# Nanobody variants against a GIY-YIG domain protein

The target is a GIY-YIG domain-containing protein from Desulfurobacterium.

Target sequence: MNFPESKGTYILVFSLQKRKLIHTRNKSFMLSEGIYSYVGSAFGAGGLKSRLNRHLKKRKKKHWHLDYVSTFRSFKPLVVYCFPEERIECYIADKFEKVFESVPDFGCSDCSCKSHLFLVNSVSEVDKIISNLPFFSFNLGG

Starting nanobody, numbered sequentially along the chain: QVQLQESGGGLVQAGGSLRLSCAASGSDISTGTAGWYRQAPGKQREFVAISRNGATGYAGSVKGRFTISRDNAKNTVYLQMNSLEPEDTAVYYCNVQLNFVQYWGQGTQVTVSA

This is the structural model for those sequences.
């Protein structure tokens, strides 16, 4: 996928078509089936393009919490929003926390946010919440 | 289909200004996301500016010096570049995203001499 090569913040919206129990190195998560929104950042060497293309791969060594979800067959990516050179991960997570059920402690070990993974009702509801921000969007599934 | 044509590049001395234009044809781009990218020889293409629905964003290296704008009546995107530095030397590419499809111009060369 030809995501921006720059650094920045991203939102990955995906469906999980079966309930899954996730065991990471130090935490467990029970994820119901549904549509999820994950808020992340890519300020390392590879930027948004490298990080997002890695999240779309099924075979990978697991480093992040999302890696334990994105490797499931029932994981279906829907859309990505990219915010080039913006450090708004926690700003977006705070907006989502006010309206969506969150998966506590997911993806937020290095910040004060409650979570970076949210159970959402639809892609359009995510789009509405972020509509006043400048972003590129990428359709990953129908 | 959307076709994008950049213009306004050229040679300028450090401290000078240029205005790049990106004229779109084929479809109205007013509801799309517009952006500018640049690529210096031997370097990766880098983000410069983005405009969507009245909101704008800039790379840190150009913030305060460059301004992205749009004229929807002319179906055109602009990049005003002020206080140019030799490090701004690159091919500048216009990008438009409309209905999840990305369109790119051919690029216009900007050269900033010391």

All structures and binding effects here are computed predictions, and experiments might show something different.

## 1. G57N and A59V

Together, these mutations in the binder's CDR2 are predicted to be advantageous. G57 only grazes target E86 and P134, whereas N57 lies against target E86 and hydrogen bonds to it and to the backbone of P84. V59 rests on target E85, as alanine does. The added hydrogen bonds are a plausible source of the gain, though neither mutation is tested alone. Both enter the parent sequence.

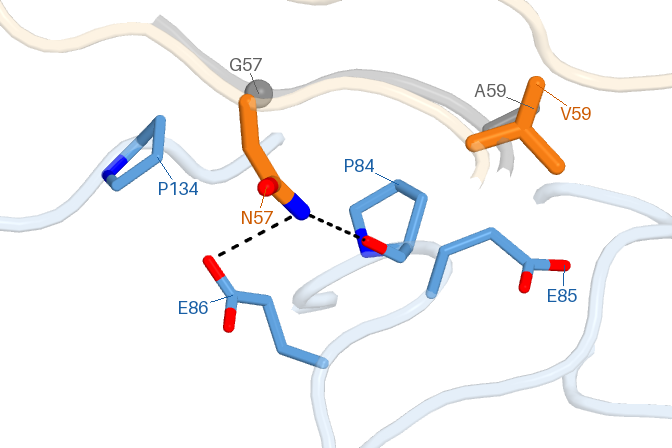
G57N and A59V beside target P84, E85, E86 and P134, with old side chains in gray, new ones in orange and target residues in blue. Throughout, dashed lines are the polar contacts of just the one model drawn; a bond that most other predictions lack is treated as absent in the text.

## 2. N53Q and F100H

This pair is predicted to be damaging. In CDR2, either amide at position 53 scarcely reaches target S131. In CDR3, F100 lies across target S137, F138 and N139, while H100 hydrogen bonds to S137 and packs only against N139. Binder R52 also gains contact with target S131. The variant does not separate the effects of the two mutations, and neither is kept.

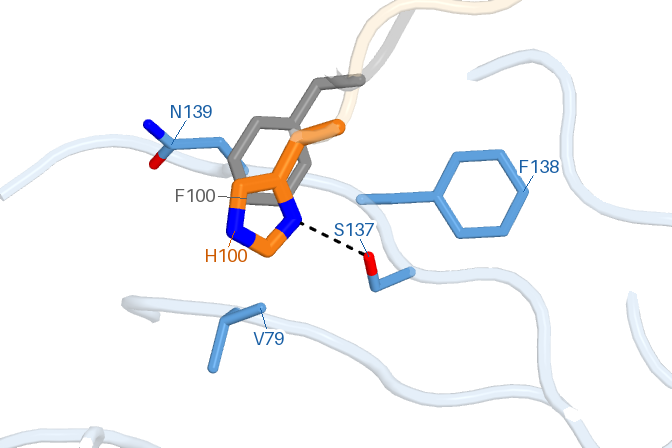
F100H near target V79, S137, F138 and N139.

## 3. I50V

Shortening this CDR2 side chain is predicted to be damaging. I50 sits on a hydrophobic stretch of the target formed by P134, F135 and F136. Valine, one carbon smaller, still meets P134 and F136 but misses F135, which suggests that it underfills the site. The parent sequence retains I50.

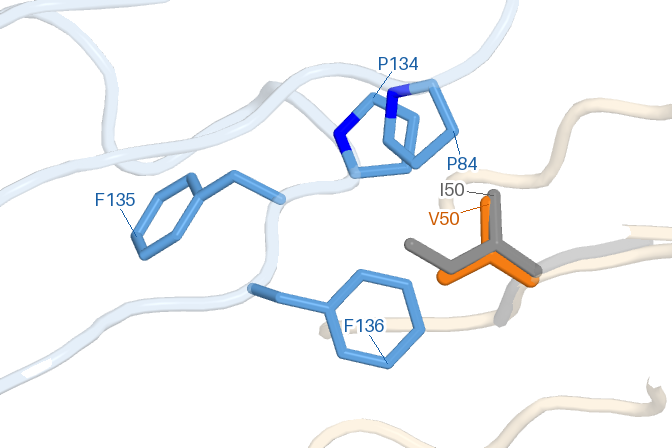
I50V with target P84, P134, F135 and F136.

## 4. A55G and Y58F

The two CDR2 mutations are predicted to be tolerated, with no clear change. Removing the methyl group of A55 turns packing against target P134 into a glancing approach to N132 and P134. Residue 58 hardly meets target E85, with or without its hydroxyl. These contacts appear peripheral, and the parent sequence stays as it is.

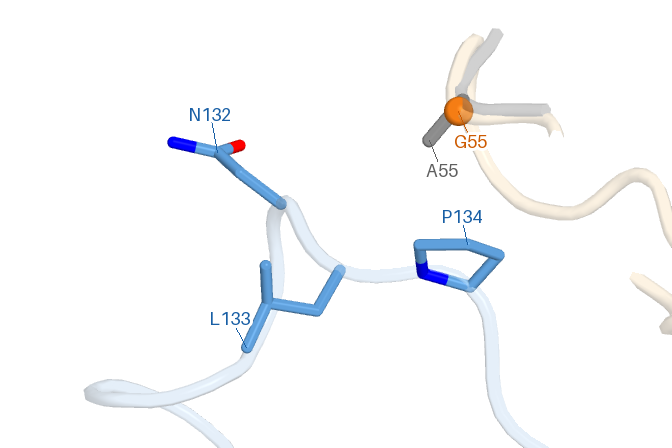
A55G next to target N132, L133 and P134.

## 5. Q102L

Q102L, in CDR3, is predicted to be advantageous. Glutamine only skims target F136 and F138, but leucine settles against F136, and binder N95 gains contact with the same residue. A nonpolar side chain probably covers this aromatic surface better than a polar amide does. L102 joins the parent sequence.

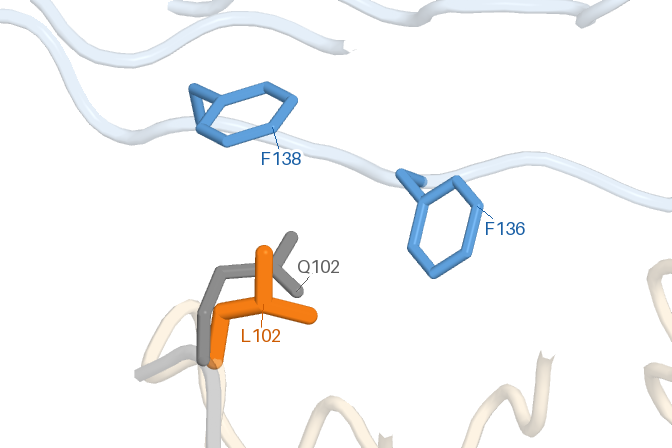
Q102L beside target F136 and F138.

## 6. T33I

This CDR1 mutation is predicted to be severely damaging. T33 hydrogen bonds to the backbone of target F135 while touching F136. Isoleucine preserves the F136 contact but has no hydroxyl to make the bond.

Elsewhere, binder R45 loses its salt bridge to target E5, binder F47 its contact with target S6, and binder N57 its hydrogen bond to the target E85 backbone. The threonine may therefore help seat the wider interface, and it stays.

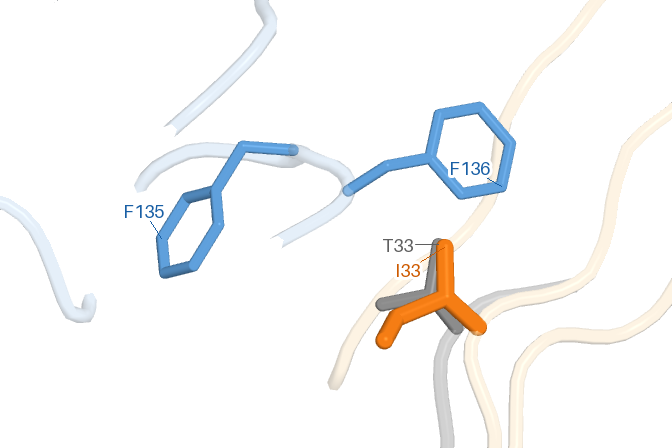
T33I against target F135 and F136.

## 7. T56I

Isoleucine at CDR2 position 56 is predicted to be tolerated, leaving the design about level. Neither side chain does more than brush target P134, so the extra hydrophobic surface seems to go unused. Neighboring binder A55 picks up contact with target L133 without evident benefit. The mutation is not carried forward.

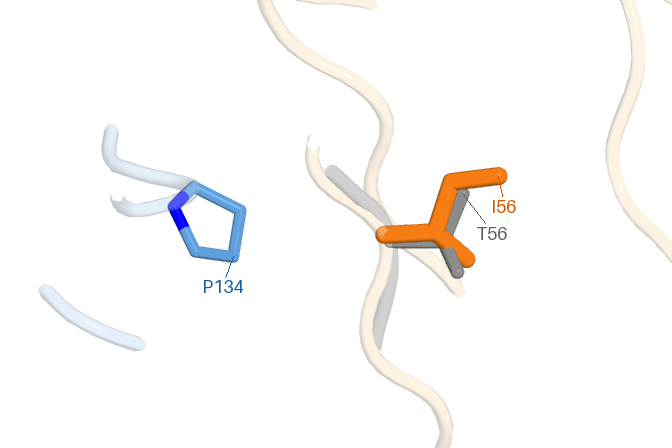
T56I near target P134.

## 8. F100L

Replacing this CDR3 ring with leucine is predicted to be highly damaging. L100 still touches target S137 and N139 but gives up the contact that phenylalanine makes with F138. Both side chains are hydrophobic, so shape may be the issue: a branched aliphatic group could fit this target strand less well than a flat one. The parent sequence is unchanged.

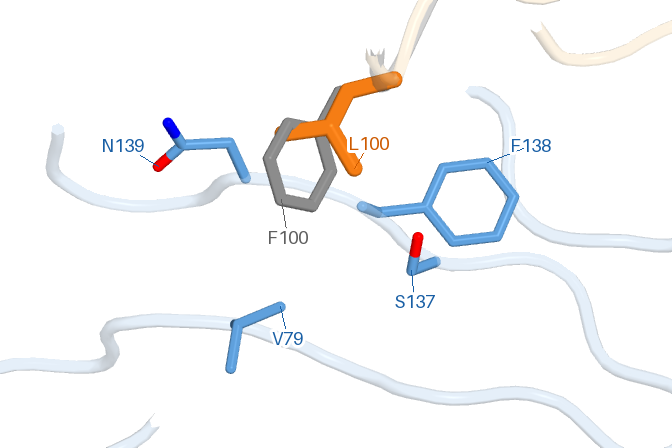
F100L with target V79, S137, F138 and N139.

## 9. V59I

V59I is predicted to be tolerated and essentially neutral. Valine and isoleucine both lean on target E85 from CDR2, and the added carbon finds no new partner. V59 remains in the parent sequence.

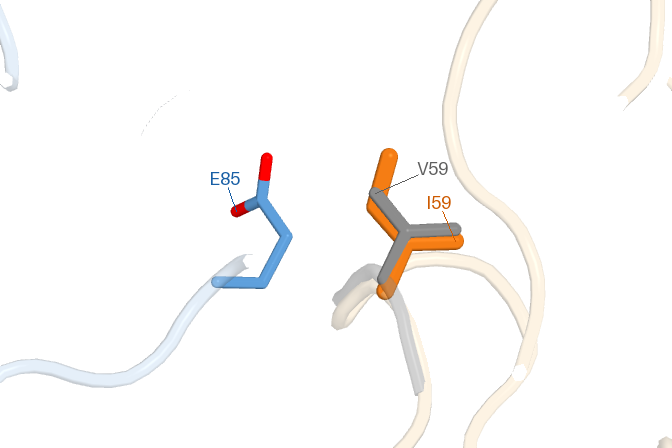
V59I beside target E85.

## 10. V59R

Arginine at the same position is predicted to be tolerated, with little net effect. Despite its positive charge, R59 forms no salt bridge with target E85 and makes less contact with it than valine does. Binder Y37, in the framework, gains contact with target F136. Close packing at position 59 appears dispensable, and the mutation is not adopted.

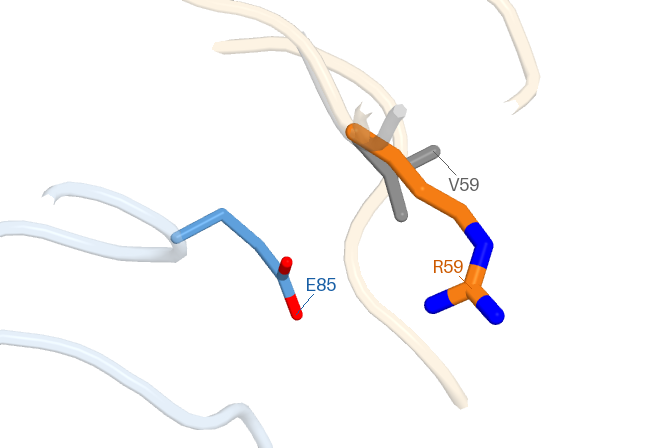
V59R near target E85.

## 11. F100H

On its own, F100H is predicted to be tolerated, about matching the parent sequence. Histidine keeps the packing against target S137 and N139, loses F138 and adds a hydrogen bond to S137. Leucine also loses F138, so that loss alone seems insufficient to explain variant 8; histidine's flat ring or its hydrogen bond may compensate.

The result casts suspicion on N53Q in variant 2, although the parent sequence now also carries L102. Histidine is not kept.

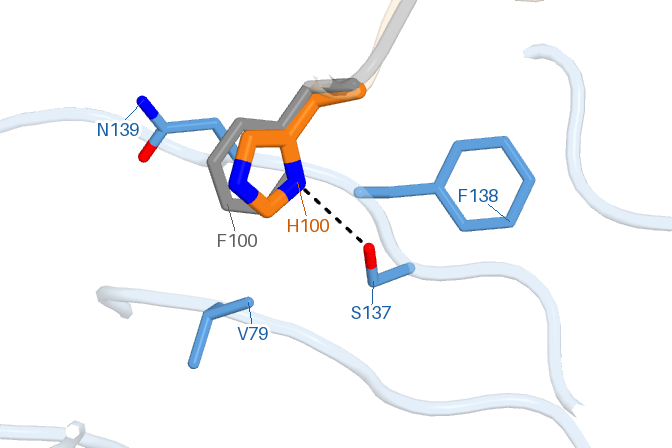
F100H alongside target V79, S137, F138 and N139.

## 12. F100V

Valine here is predicted to be severely damaging. It reaches target N139 but neither S137 nor F138. The salt bridge from binder R45 to target E5 disappears, as does the hydrogen bond from binder N57 to the target E85 backbone. A short, branched side chain seems unable to span this strand, and the variant is set aside.

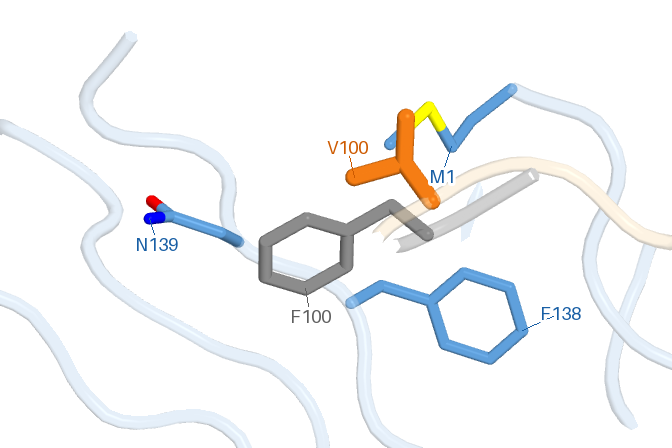
F100V near target M1, F138 and N139, with the old binder overlaid on the new pose.

## 13. F100Y

Adding a hydroxyl to the ring is predicted to be tolerated, without a clear gain. Tyrosine maintains contact with target S137, F138 and N139 and extends to V79. This fits a preference for flat groups, but the hydroxyl finds no hydrogen bond across the interface. The parent sequence does not change.

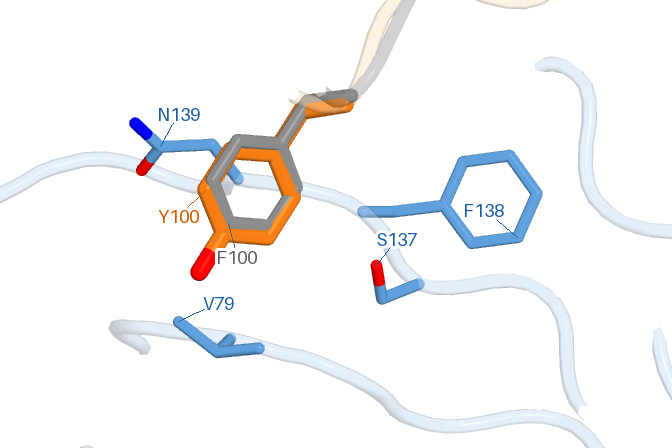
F100Y against target V79, S137, F138 and N139.

## 14. F100R

F100R is predicted to be advantageous. Arginine covers target S137, F138 and N139, as phenylalanine does, and also reaches V79. It adds hydrogen bonds to target Y81, S137 and N139 and a salt bridge to D127, which lies in a helix. In the binder framework, Y37 gains packing against target P4 and F136, and R45 against target E5.

Arginine's long chain and flat guanidinium group probably stand in for the ring while engaging polar partners that phenylalanine cannot use. R100 enters the parent sequence.

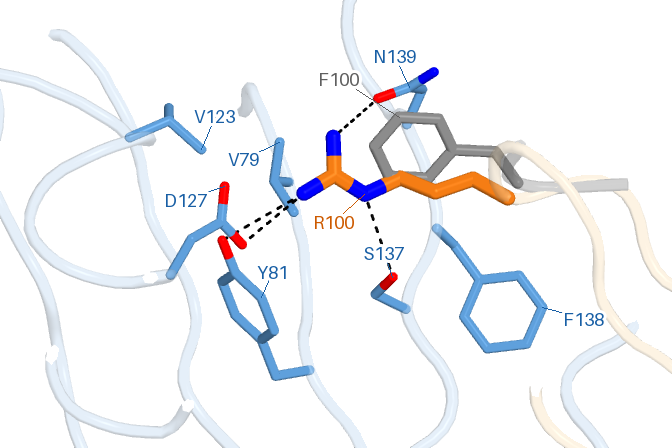
F100R among target V79, Y81, V123, D127, S137, F138 and N139.

## 15. R52I

This CDR2 mutation is predicted to be strongly damaging. R52 hydrogen bonds to the backbone of target S131 and L133 and lies along P134 and F135. Isoleucine retains only the P134 contact, and binder R100 also loses its hydrogen bond to target N139. The target loop apparently needs a long hydrogen bond donor, so R52 stays.

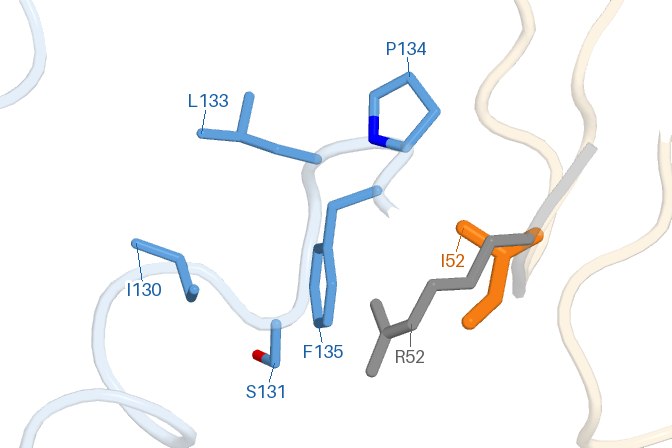
R52I with target I130, S131, L133, P134 and F135.

## 16. G35S

Serine at CDR1 position 35 is predicted to be highly damaging. Glycine makes only faint contact with target F136, while serine presses against it, and binder A55 gains contact with target L133. However, binder Y37 and R45 lose their packing against target P4 and E5, respectively, and binder R52 loses its hydrogen bond to the target L133 backbone.

Even a small side chain may crowd target F136 and unsettle other contacts. The parent sequence keeps G35.

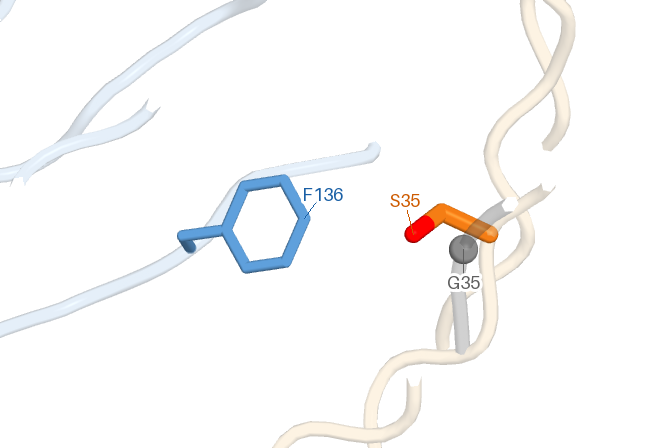
G35S beside target F136.

## 17. T33E

T33E is predicted to be severely damaging. The variant cannot be placed reliably on the target, so there are no new contacts to explain the result. One possibility is that a longer, charged side chain cannot fit where threonine bonds to the target F135 backbone and touches F136. T33 is retained.

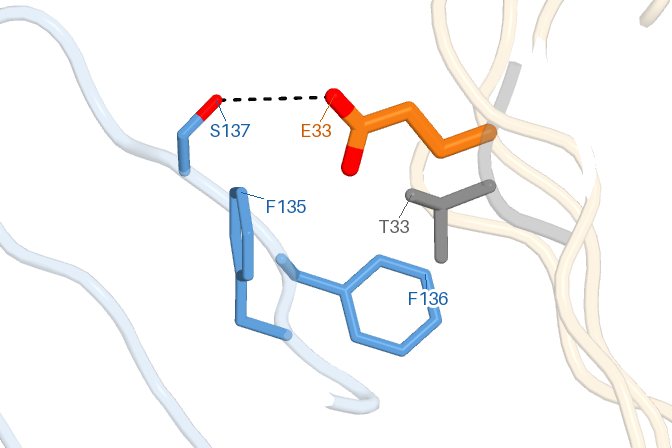
T33E with target F135, F136 and S137.

## 18. I50Q and N95V

Combining these CDR2 and CDR3 mutations is predicted to be damaging. Q50 keeps contact with target P134 but gives up isoleucine's packing against P84, F135 and F136. It hydrogen bonds to the target F135 backbone, while binder T33 loses its own bond there. Residue 95 touches target F136 as either asparagine or valine.

The binder also shifts: its Y37 trades target P4 for P84 and E85, and its R45 packs against target E85 instead of E5. Poorer hydrophobic filling at position 50 would agree with variant 3, but neither mutation is isolated. Both are dropped.

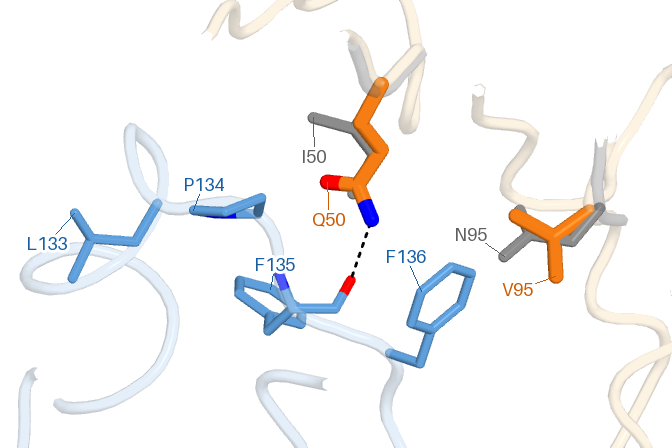
I50Q and N95V near target L133, P134, F135 and F136, with the old binder overlaid on the new pose.

## Final design

The best design is variant 14, which carries G57N, A59V, F100R and Q102L. It is predicted to be far better than the starting nanobody, and its interface is modelled with confidence.

Final sequence: QVQLQESGGGLVQAGGSLRLSCAASGSDISTGTAGWYRQAPGKQREFVAISRNGATNYVGSVKGRFTISRDNAKNTVYLQMNSLEPEDTAVYYCNVQLNRVLYWGQGTQVTVSA

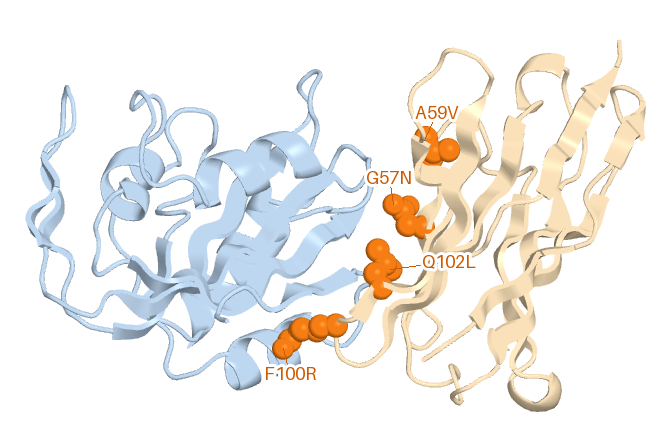
The whole final complex, with the target in pale blue, the binder in pale orange and side chains that differ from the start as orange spheres.

## What this target wants from a binder

The predictions favor a binder that covers the target stretch from P134 to F138 and hydrogen bonds to the backbone in and beside it. Binder I50 and L102 supply nonpolar bulk around target F136, and binder G35 appears to leave it room. The backbone bonds call for a small hydroxyl side chain at binder position 33 and a long donor at 52, with binder Q97 bonding to target S137.

At binder position 100, the predictions favor arginine, which combines packing with hydrogen bonds and a salt bridge to target D127. Aromatic rings are workable there. The binder pair N57 and V59 is favored beside target P84 to E86, while binder framework residues Y37, R45 and F47 meet target P4, E5 and S6. The mutations tried at binder positions 55, 56 and 58, and the replacements for V59, make little predicted difference.

The binder changes to avoid are isoleucine or glutamate at 33, serine at 35, valine at 50, isoleucine at 52, and leucine or valine at 100. The predictions also disfavor N53Q paired with F100H, and I50Q paired with N95V.